The target was a Sel1 repeat family protein from Linnemannia hyalina.

Target sequence: MRNGGDYLEQDYSKALQWYLKASDAGNASAMFNIGFMYDDGRGVEQDAGKAMDWCLKASDSGDARAMFNIGFMYRIGRGVEQDDGKAMEWYTKARSAELAGVTA

Starting nanobody, numbered sequentially along the chain: QVQLVESGGGLVQAGGSLRLSCAASGFTSNAWLVWWYRQAPGKEREWVAAINDEGDITWYADSVKGRFTISRDNAKNTVYLQMNSLKPEDTAVYYCNVYYKESVGRTGRYWGQGTQVTVSA

Predicted structure:
């Protein structure tokens, strides 16, 4: 399956090139997608530290789903030492960003 | 051995509703994050919704806010995506992606084959 199934998808390396260009233009969604690619190890070698770095960049640009993902990375100790307190802090940040977007 | 089964897709008229399910087995705890994403032919994947392990923190893409609701039933190890007011542009294969830490330092990321949603005008 894996050897045959992956040949049907677009080149993940080209997807990364597109996201890098969009990130250079300030696109927070692209920053998040790069983080996810490093976390998943598709198109790049898996690297939890880089995944966190890119999620932090997306969070700094206001991406609430990146804040949410960072919270879960602390929840399970992915790329950082496990810490439920920090997980809750990041979840709270994500919720506040979502409510600011929804409650208008 | 972790397994994910998406279900609930189908053909529906614009304005209709569908409820997708992502049933997970082989997990030993509820410490898992669920993302729904979708991909239409010739398009990039679009992240649609997410829910944390406790079910109290959610995220939605702007394209679906107010129409889609993600929820989970941890007793059944199942996450749901309720999709209301469906539009032709919602036509895609929908995947759940589960992010779970295995007991020994490895991150488990799991997804199934997806479920087709087709919305006719």
């Amino acid at each position: 399956m894996r050897n045959g199934g992956d040949y049907l998808e677009q080149d993940y390396s080209k997807a990364l090139q597109w996201y890098l260009k969009a990130s250079d233009a300030g696109n927070a969604s692209a920053m998040f997608n790069i983080g996810f690619m490093y976390d998943d190890g598709r198109g790049v070698e898996q690297d939890a530290g880089k995944a966190m770095d890119w999620c932090l960049k997306a969070s700094d640009s206001g991406d609430a789903r990146a804040m949410f993902n960072i919270g879960f990375m602390y929840r399970i100790g992915r790329g950082v030492e496990q810490d439920d307190g920090k997980a809750m802090e990041w979840y709270t940040k994500a919720r506040s960003a979502e409510l600011a977007g929804v409650t208008a | 051995q972790v397994q994910l089964v998406e279900s609930g897709g189908g053909l529906v008229q614009a304005g209709g509703s569908l409820r997708l399910s992502c049933a997970a087995s082989g997990f030993t705890s509820n410490a898992w994050l669920v993302w729904w994403y979708r991909q239409a032919p010739g398009k990039e994947r679009e992240w649609v919704a997410a829910i944390n392990d406790e079910g109290d923190i959610t995220w939605y893409a702007d394209s679906v806010k107010g129409r889609f609701t993600i929820s989970r039933d941890n007793a059944k190890n199942t996450v749901y995506l309720q999709m209301n007011s469906l539009k032709p542009e919602d036509t895609a294969v929908y995947y759940c992606n589960v992010y779970y830490k295995e007991s020994v330092g490895r991150t488990g990321r799991y997804w199934g084959q997806g479920t087709q949603v087709t919305v006719s005008a």

All structures and binding effects described here were predicted by computation, and none was measured.

The first candidate carried Ala31Tyr/Thr107Leu. In the starting binder, the initial template, Ala31 of CDR1 grazed target Phe72, Arg75 and Ile76, while Thr107 of CDR3 lay against target Arg78 and hydrogen-bonded to it. The pair was predicted to make the binder looser than the template. Tyr31 rested on target Ile76, but Leu107 found no stable partner and the binder shifted. Losing the threonine hydroxyl may have contributed, though the mutations were not separated.

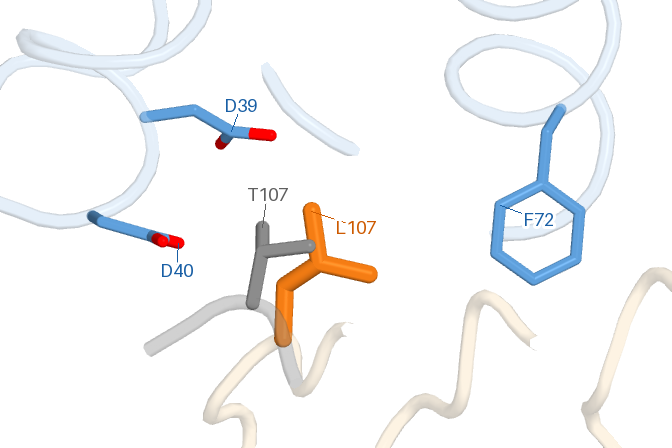
Thr107Leu near target Asp39, Asp40 and Phe72, with the old binder overlaid on the new pose (old side chain gray, new orange, target residues blue). Dashes in these pictures mark polar contacts in a single prediction; the description keeps to bonds found in a majority of the models.

Ala50Leu enlarged a CDR2 residue that sat against target Phe68. The target was expected to find this candidate a looser partner. No reliable binding pose emerged, so the cause was uncertain, but a branched leucine may not have fitted where a methyl group met the aromatic ring.

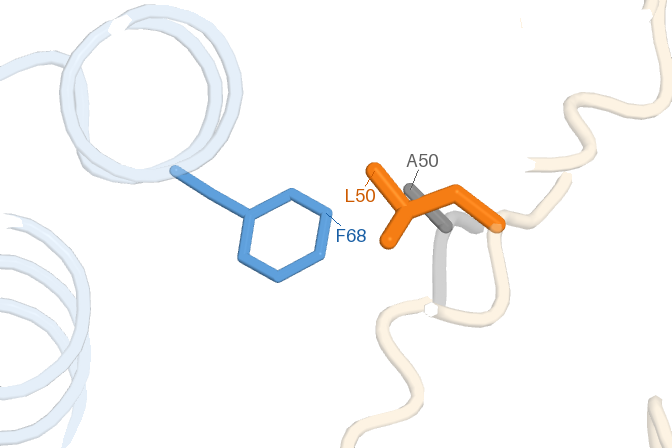
Ala50Leu beside target Phe68.

Ala31Ser/Arg109Tyr changed the lightly engaged Ala31 along with a CDR3 arginine that leaned on target Phe36 and formed salt bridges with target Asp39 and Asp40. The binder bearing both fell far short of the template in predicted binding. It could not be placed on the target with confidence. A bulky aromatic ring plausibly suited that acidic patch poorly, although the serine's share was unknown.

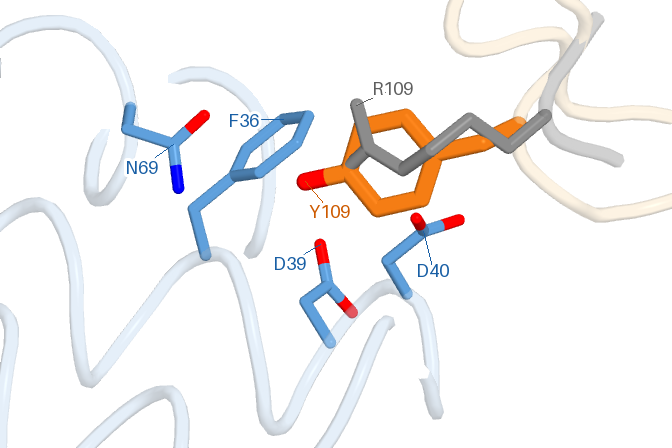
Arg109Tyr overlaid on the template's pose, with target Phe36, Asp39 and Asp40.

Ala31Ile/Leu33Tyr altered CDR1, where Ala31 skimmed target Phe72, Arg75 and Ile76, and Leu33 pressed on Phe72. The mutations made for a tighter binder in the prediction, and this candidate became the template. Ile31 only brushed target Ile76, whereas Tyr33 spread across target Phe72, Arg75 and Ile76. The broader ring probably covered this largely hydrophobic helix face better, but neither mutation was tested alone.

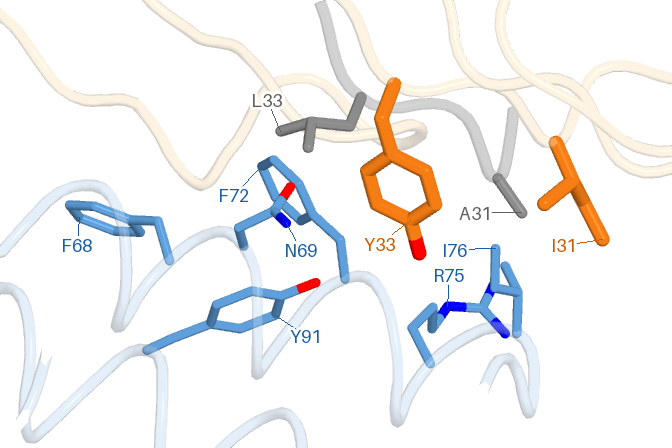
Ala31Ile/Leu33Tyr facing target Phe72, Arg75 and Ile76.

Glu54Gln/Asp56Pro removed two acidic side chains from CDR2. Glu54 had no lasting contact, and Asp56 just reached target Arg95. The target was predicted to find this binder a tighter partner, so both mutations joined the template. Gln54 grazed target Arg75 and Pro56 held no steady contact, but the pose moved, bringing binder Asp53, Ile57 and Asn97 against target Arg75, Phe72 and Phe36, respectively, while binder Tyr33 left Arg75. The benefit may have been indirect, perhaps through a stiffer or less negatively charged loop.

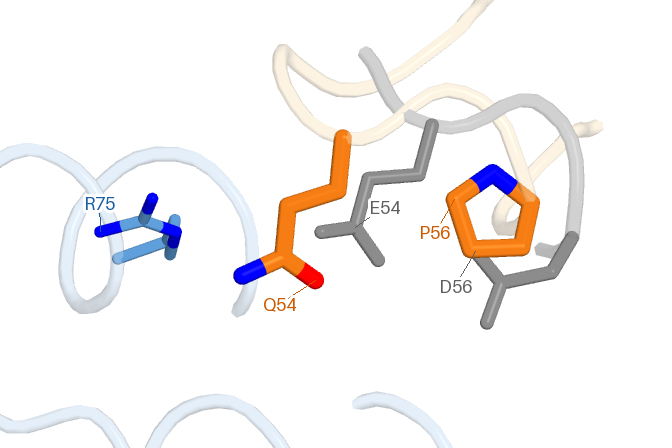
Glu54Gln/Asp56Pro near target Arg75.

Tyr33Arg put a positive charge where the binder's ring had covered target Phe72 and Ile76. This candidate greatly underperformed the template in the calculation. Arg33 kept only Phe72, and in the shifted pose binder Trp35 lost its contact with target Arg65 and its hydrogen bond to target Asn69. A cation was probably ill suited to a hydrophobic patch bordered by target Arg75 and Arg78.

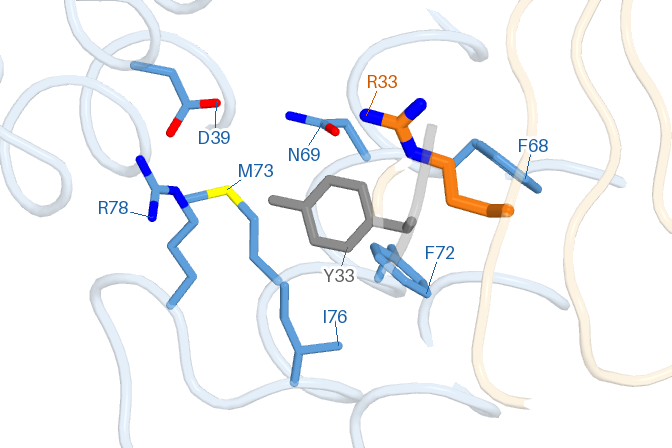
Tyr33Arg among target Phe72, Met73, Ile76 and Arg78.

Asp53Asn neutralized the CDR2 residue that lay against target Arg75 and formed a salt bridge with it. The mutation was predicted to make the binder much looser than the template. No dependable pose was found. Because asparagine is nearly the same shape as aspartate, the result pointed to the negative charge as the important feature.

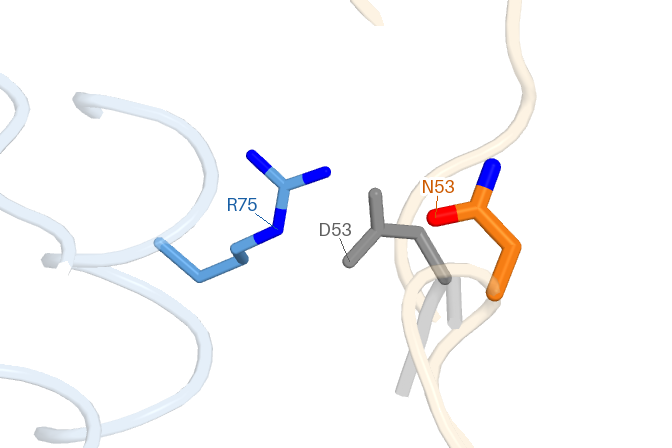
Asp53Asn overlaid on the template's pose, beside target Arg75.

Asp53Ser replaced the same partner of target Arg75 with a short hydroxyl side chain. With serine there, the target was expected to find the binder a far looser partner. Ser53 made no persistent contact, and binder Lys101 no longer rested on target Ile76. As with asparagine, polarity alone apparently could not stand in for the salt bridge.

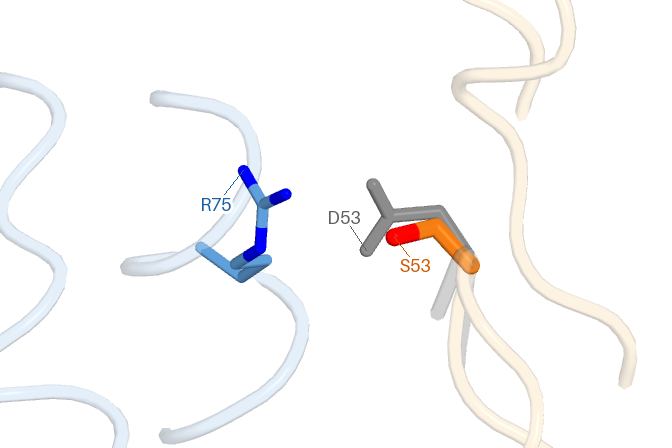
Asp53Ser beside target Arg75.

Tyr33Thr/Asp53Tyr changed both the ring over target Phe72 and Ile76 and the carboxylate paired with target Arg75. The binder bearing them was computed to perform far below the template. Its placement was too uncertain to read contacts from. Loss of the Asp53 charge could have sufficed, given the single mutations there, so little could be concluded about threonine.

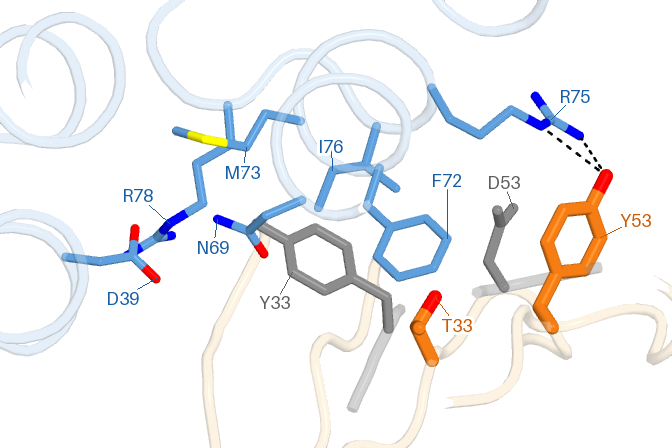
Tyr33Thr/Asp53Tyr with target Phe72, Arg75 and Ile76.

Ile57Tyr altered a CDR2 side chain nestled among target Phe68, Phe72 and Tyr91. By prediction, it made the binder looser than the template. Tyr57 retained Phe68 and Tyr91 but not Phe72, and binder Asp53 sat less snugly on target Arg75. New contacts elsewhere, including binder Trp111 on target Phe36, evidently did not compensate. The compact isoleucine probably fitted between the target's rings better than another ring did.

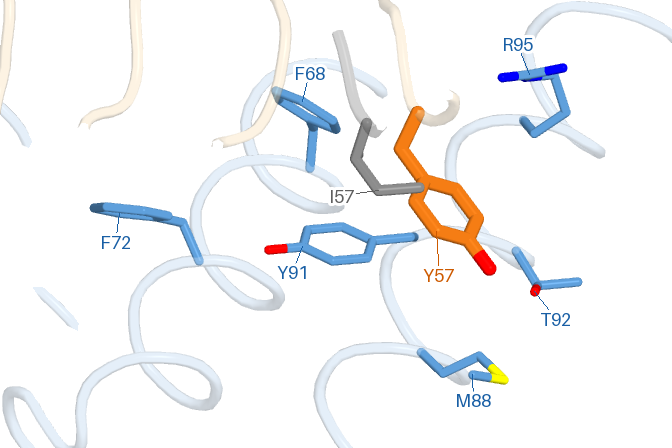
Ile57Tyr among target Phe68, Phe72 and Tyr91.

Arg109Tyr was then tried alone. In this template, Arg109 contacted target Phe36, Asp39 and Asp40 and formed a salt bridge with Asp39, but also lay near the like charge of target Arg78. The target was predicted to find the candidate a much looser partner. No trustworthy pose resulted. Tyrosine was thus harmful without any accompanying mutation, perhaps because its rigid ring crowded the acidic patch.

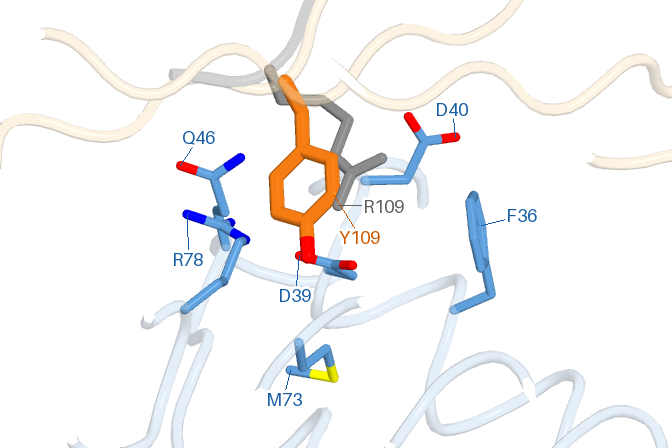
Arg109Tyr overlaid on the template's pose, with target Phe36, Asp39, Asp40 and Arg78.

Tyr33Leu/Arg109His restored leucine where tyrosine had met target Phe72 and Ile76, and exchanged the arginine at target Phe36, Asp39 and Asp40. This binder performed about like the template in the prediction, and was not carried forward. In a shifted pose, Leu33 touched target Phe68 and Phe72. His109 kept the arginine's packing partners, with a hydrogen bond to Asp39 and a backbone hydrogen bond to Asp40. The salt bridge therefore seemed replaceable, although opposing effects of the two mutations might have cancelled.

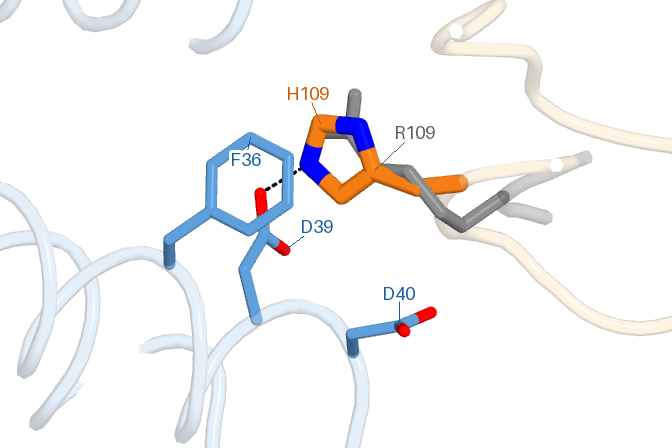
Arg109His with target Phe36, Asp39 and Asp40, the old binder overlaid on the new pose.

Thr58Ser/Arg109Tyr trimmed a CDR2 threonine that only brushed target Phe68 and Arg95, and again replaced the arginine paired with target Asp39. Together the mutations were expected to make the binder far looser than the template. The complex could not be modelled confidently. Arg109Tyr alone had already caused a large predicted loss, and the serine did not rescue it.

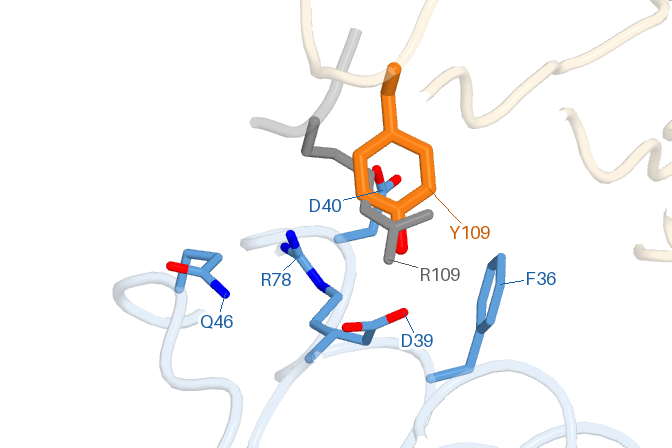
Arg109Tyr near target Phe36, Asp39, Asp40 and Arg78.

Ile51Leu/Tyr99Ile involved a CDR2 residue at the margin of target Phe72 and a CDR3 tyrosine that lay on target Ile76 and Arg78, hydrogen-bonding to the latter. The target was computed to find this binder a looser partner. Leu51 stayed marginal, and Ile99 kept only Ile76. Binder Thr107 picked up a hydrogen bond to Arg78, but binder Trp35 lost its bond to target Asn69. The shorter reach of Ile99 was a plausible cause, though it was not isolated.

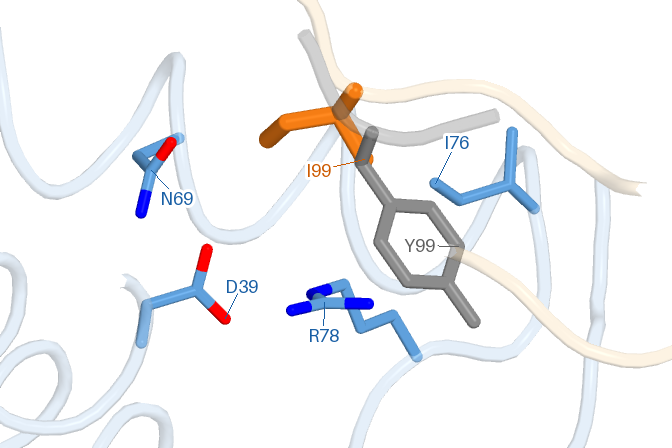
Tyr99Ile with target Asp39, Asn69, Ile76 and Arg78.

Thr58Trp placed a large ring where threonine had lightly touched target Phe68 and Arg95. The binder bearing it was predicted to underperform the template. Trp58 merely grazed Phe68. Binder Tyr99 gained a hydrogen bond to target Asp39, while binder Ile31 and Ile57 came away from target Ile76 and Phe72, respectively. The added bulk seemed to disturb the existing fit while supplying little contact of its own.

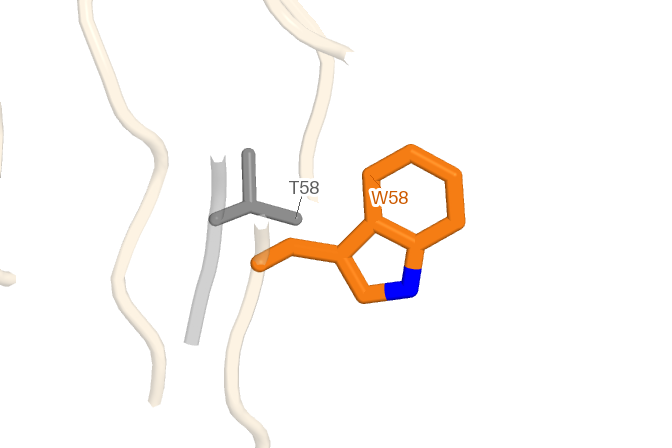
Thr58Trp, with no target residue near enough to be drawn.

Tyr33Ala/Tyr99Leu removed two binder rings, the first from target Phe72 and Ile76 and the second from target Ile76 and Arg78. The pair left predicted binding neither clearly tighter nor looser, and the template was retained. Ala33 still touched Phe72, and Leu99 spanned Phe72, Ile76 and Arg78. The pose shifted, moving binder Trp35 off target Phe32 and Phe36 and onto Phe68. Leucine may have covered some of the hydrophobic surface that Tyr33 vacated.

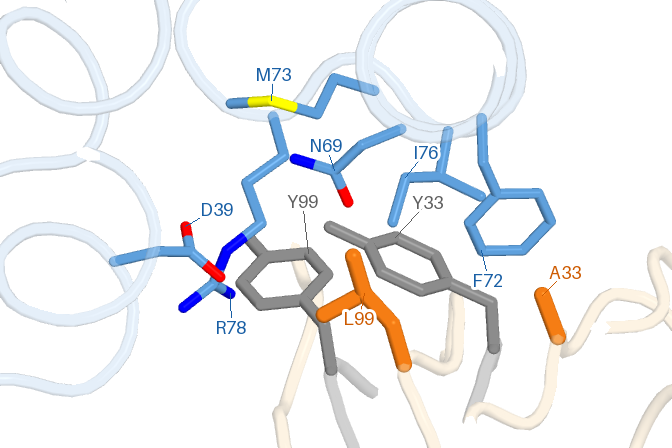
Tyr33Ala/Tyr99Leu facing target Phe72, Ile76 and Arg78.

Arg109Ser shortened the side chain that contacted target Phe36, Asp39 and Asp40, removing both its salt bridge to Asp39 and its charge near target Arg78. The target was predicted to find this binder a tighter partner, and it became the template. Ser109 only skimmed Asp39 and Arg78. Binder Tyr99, however, left target Ile76, settled against Phe36 and Asp39, and hydrogen-bonded to Asp40. A small neutral residue probably relieved repulsion and made room for that tyrosine to take over the patch.

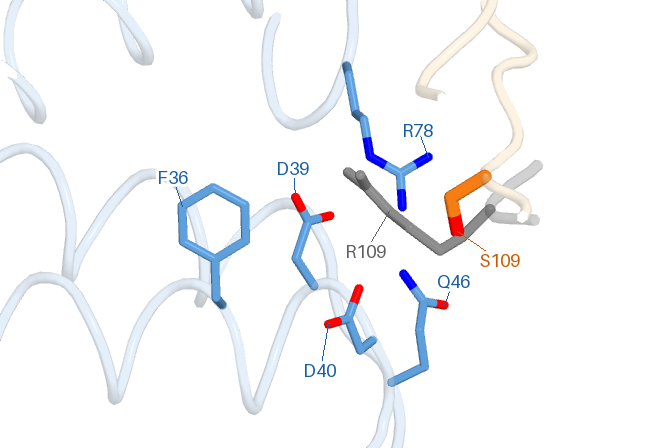
Arg109Ser near target Phe36, Asp39, Asp40 and Arg78.

Ile57Phe/Lys101Gln changed the isoleucine among target Phe68, Phe72 and Tyr91, together with a CDR3 lysine hydrogen-bonded to target Gln82. The candidate trailed the template by a wide margin in predicted binding. It yielded no credible pose. A poor aromatic fit at position 57 would agree with Ile57Tyr, but the lysine's loss could also have mattered.

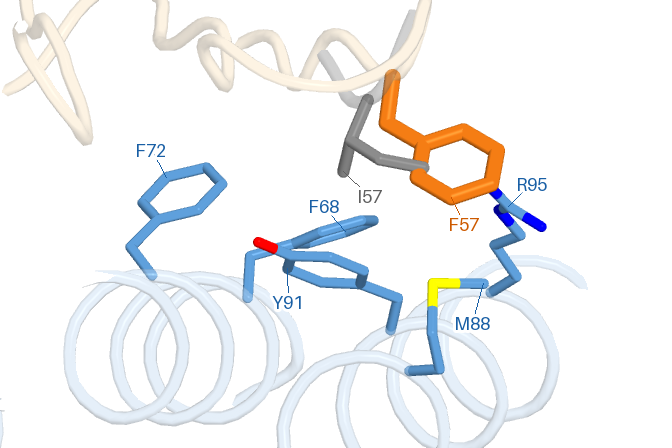
Ile57Phe overlaid on the template's pose, among target Phe68, Phe72 and Tyr91.

Tyr99Phe removed only the hydroxyl from a residue that lay against target Phe36, Asp39 and Arg78 and hydrogen-bonded to target Asp40. It was predicted to make the binder much looser than the template. No pose was secure enough to interpret. Leucine had been tolerated here alongside Tyr33Ala while Arg109 was present, so the hydroxyl may have become important once Tyr99 replaced that arginine at the acidic patch.

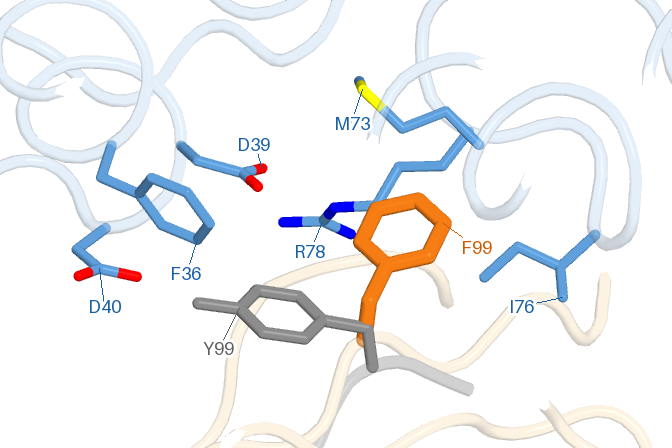
Tyr99Phe overlaid on the template's pose, with target Phe36, Asp39, Asp40 and Arg78.

The best design overall carried Ala31Ile/Leu33Tyr/Glu54Gln/Asp56Pro/Arg109Ser. It was predicted to bind far better than the starting nanobody, and its interface was modelled with confidence.

Final sequence: QVQLVESGGGLVQAGGSLRLSCAASGFTSNIWYVWWYRQAPGKEREWVAAINDQGPITWYADSVKGRFTISRDNAKNTVYLQMNSLKPEDTAVYYCNVYYKESVGRTGSYWGQGTQVTVSA

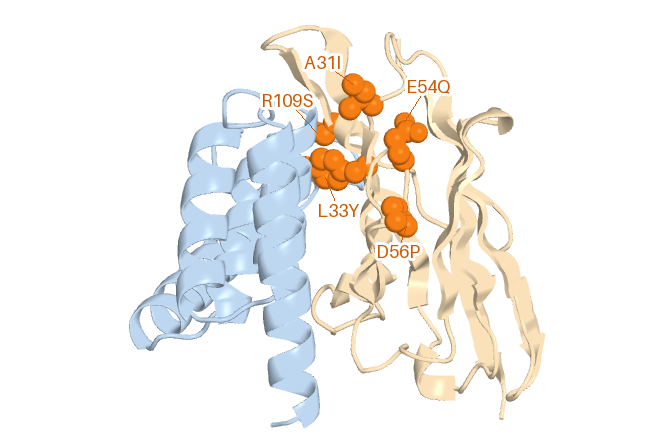
The whole final complex, with the target pale blue, the binder pale orange and side chains that differ from the start as orange spheres.

Taken together, the predictions favored a binder that covered the hydrophobic face of the target's helices and met the charges along its edges. Binder Trp35, Trp47 and Trp59, which were never varied, together lay over target Phe32, Phe36, Arg65, Phe68 and Phe72. Binder Ile31 and Tyr33, favored as a pair, covered the area around target Phe72, Met73 and Ile76, although leucine or alanine at 33 was tolerated in combination with other mutations. In CDR2, the preferred residues were a small alanine at 50, an aliphatic isoleucine at 57, the Gln54 and Pro56 pair, and especially a negative charge at 53 opposite target Arg75. In CDR3, a small serine at 109 worked best, with a tyrosine at 99 hydrogen-bonding to target Asp40, while binder Lys101 and Thr107 bonded to target Gln82 and Arg78, respectively.

The predictions argued against neutralizing binder Asp53, placing arginine at 33 or tyrosine at 109, and removing the Tyr99 hydroxyl once Ser109 was present. Extra bulk at binder positions 50, 57 and 58 was also disfavored, even with the target's aromatic rings close by.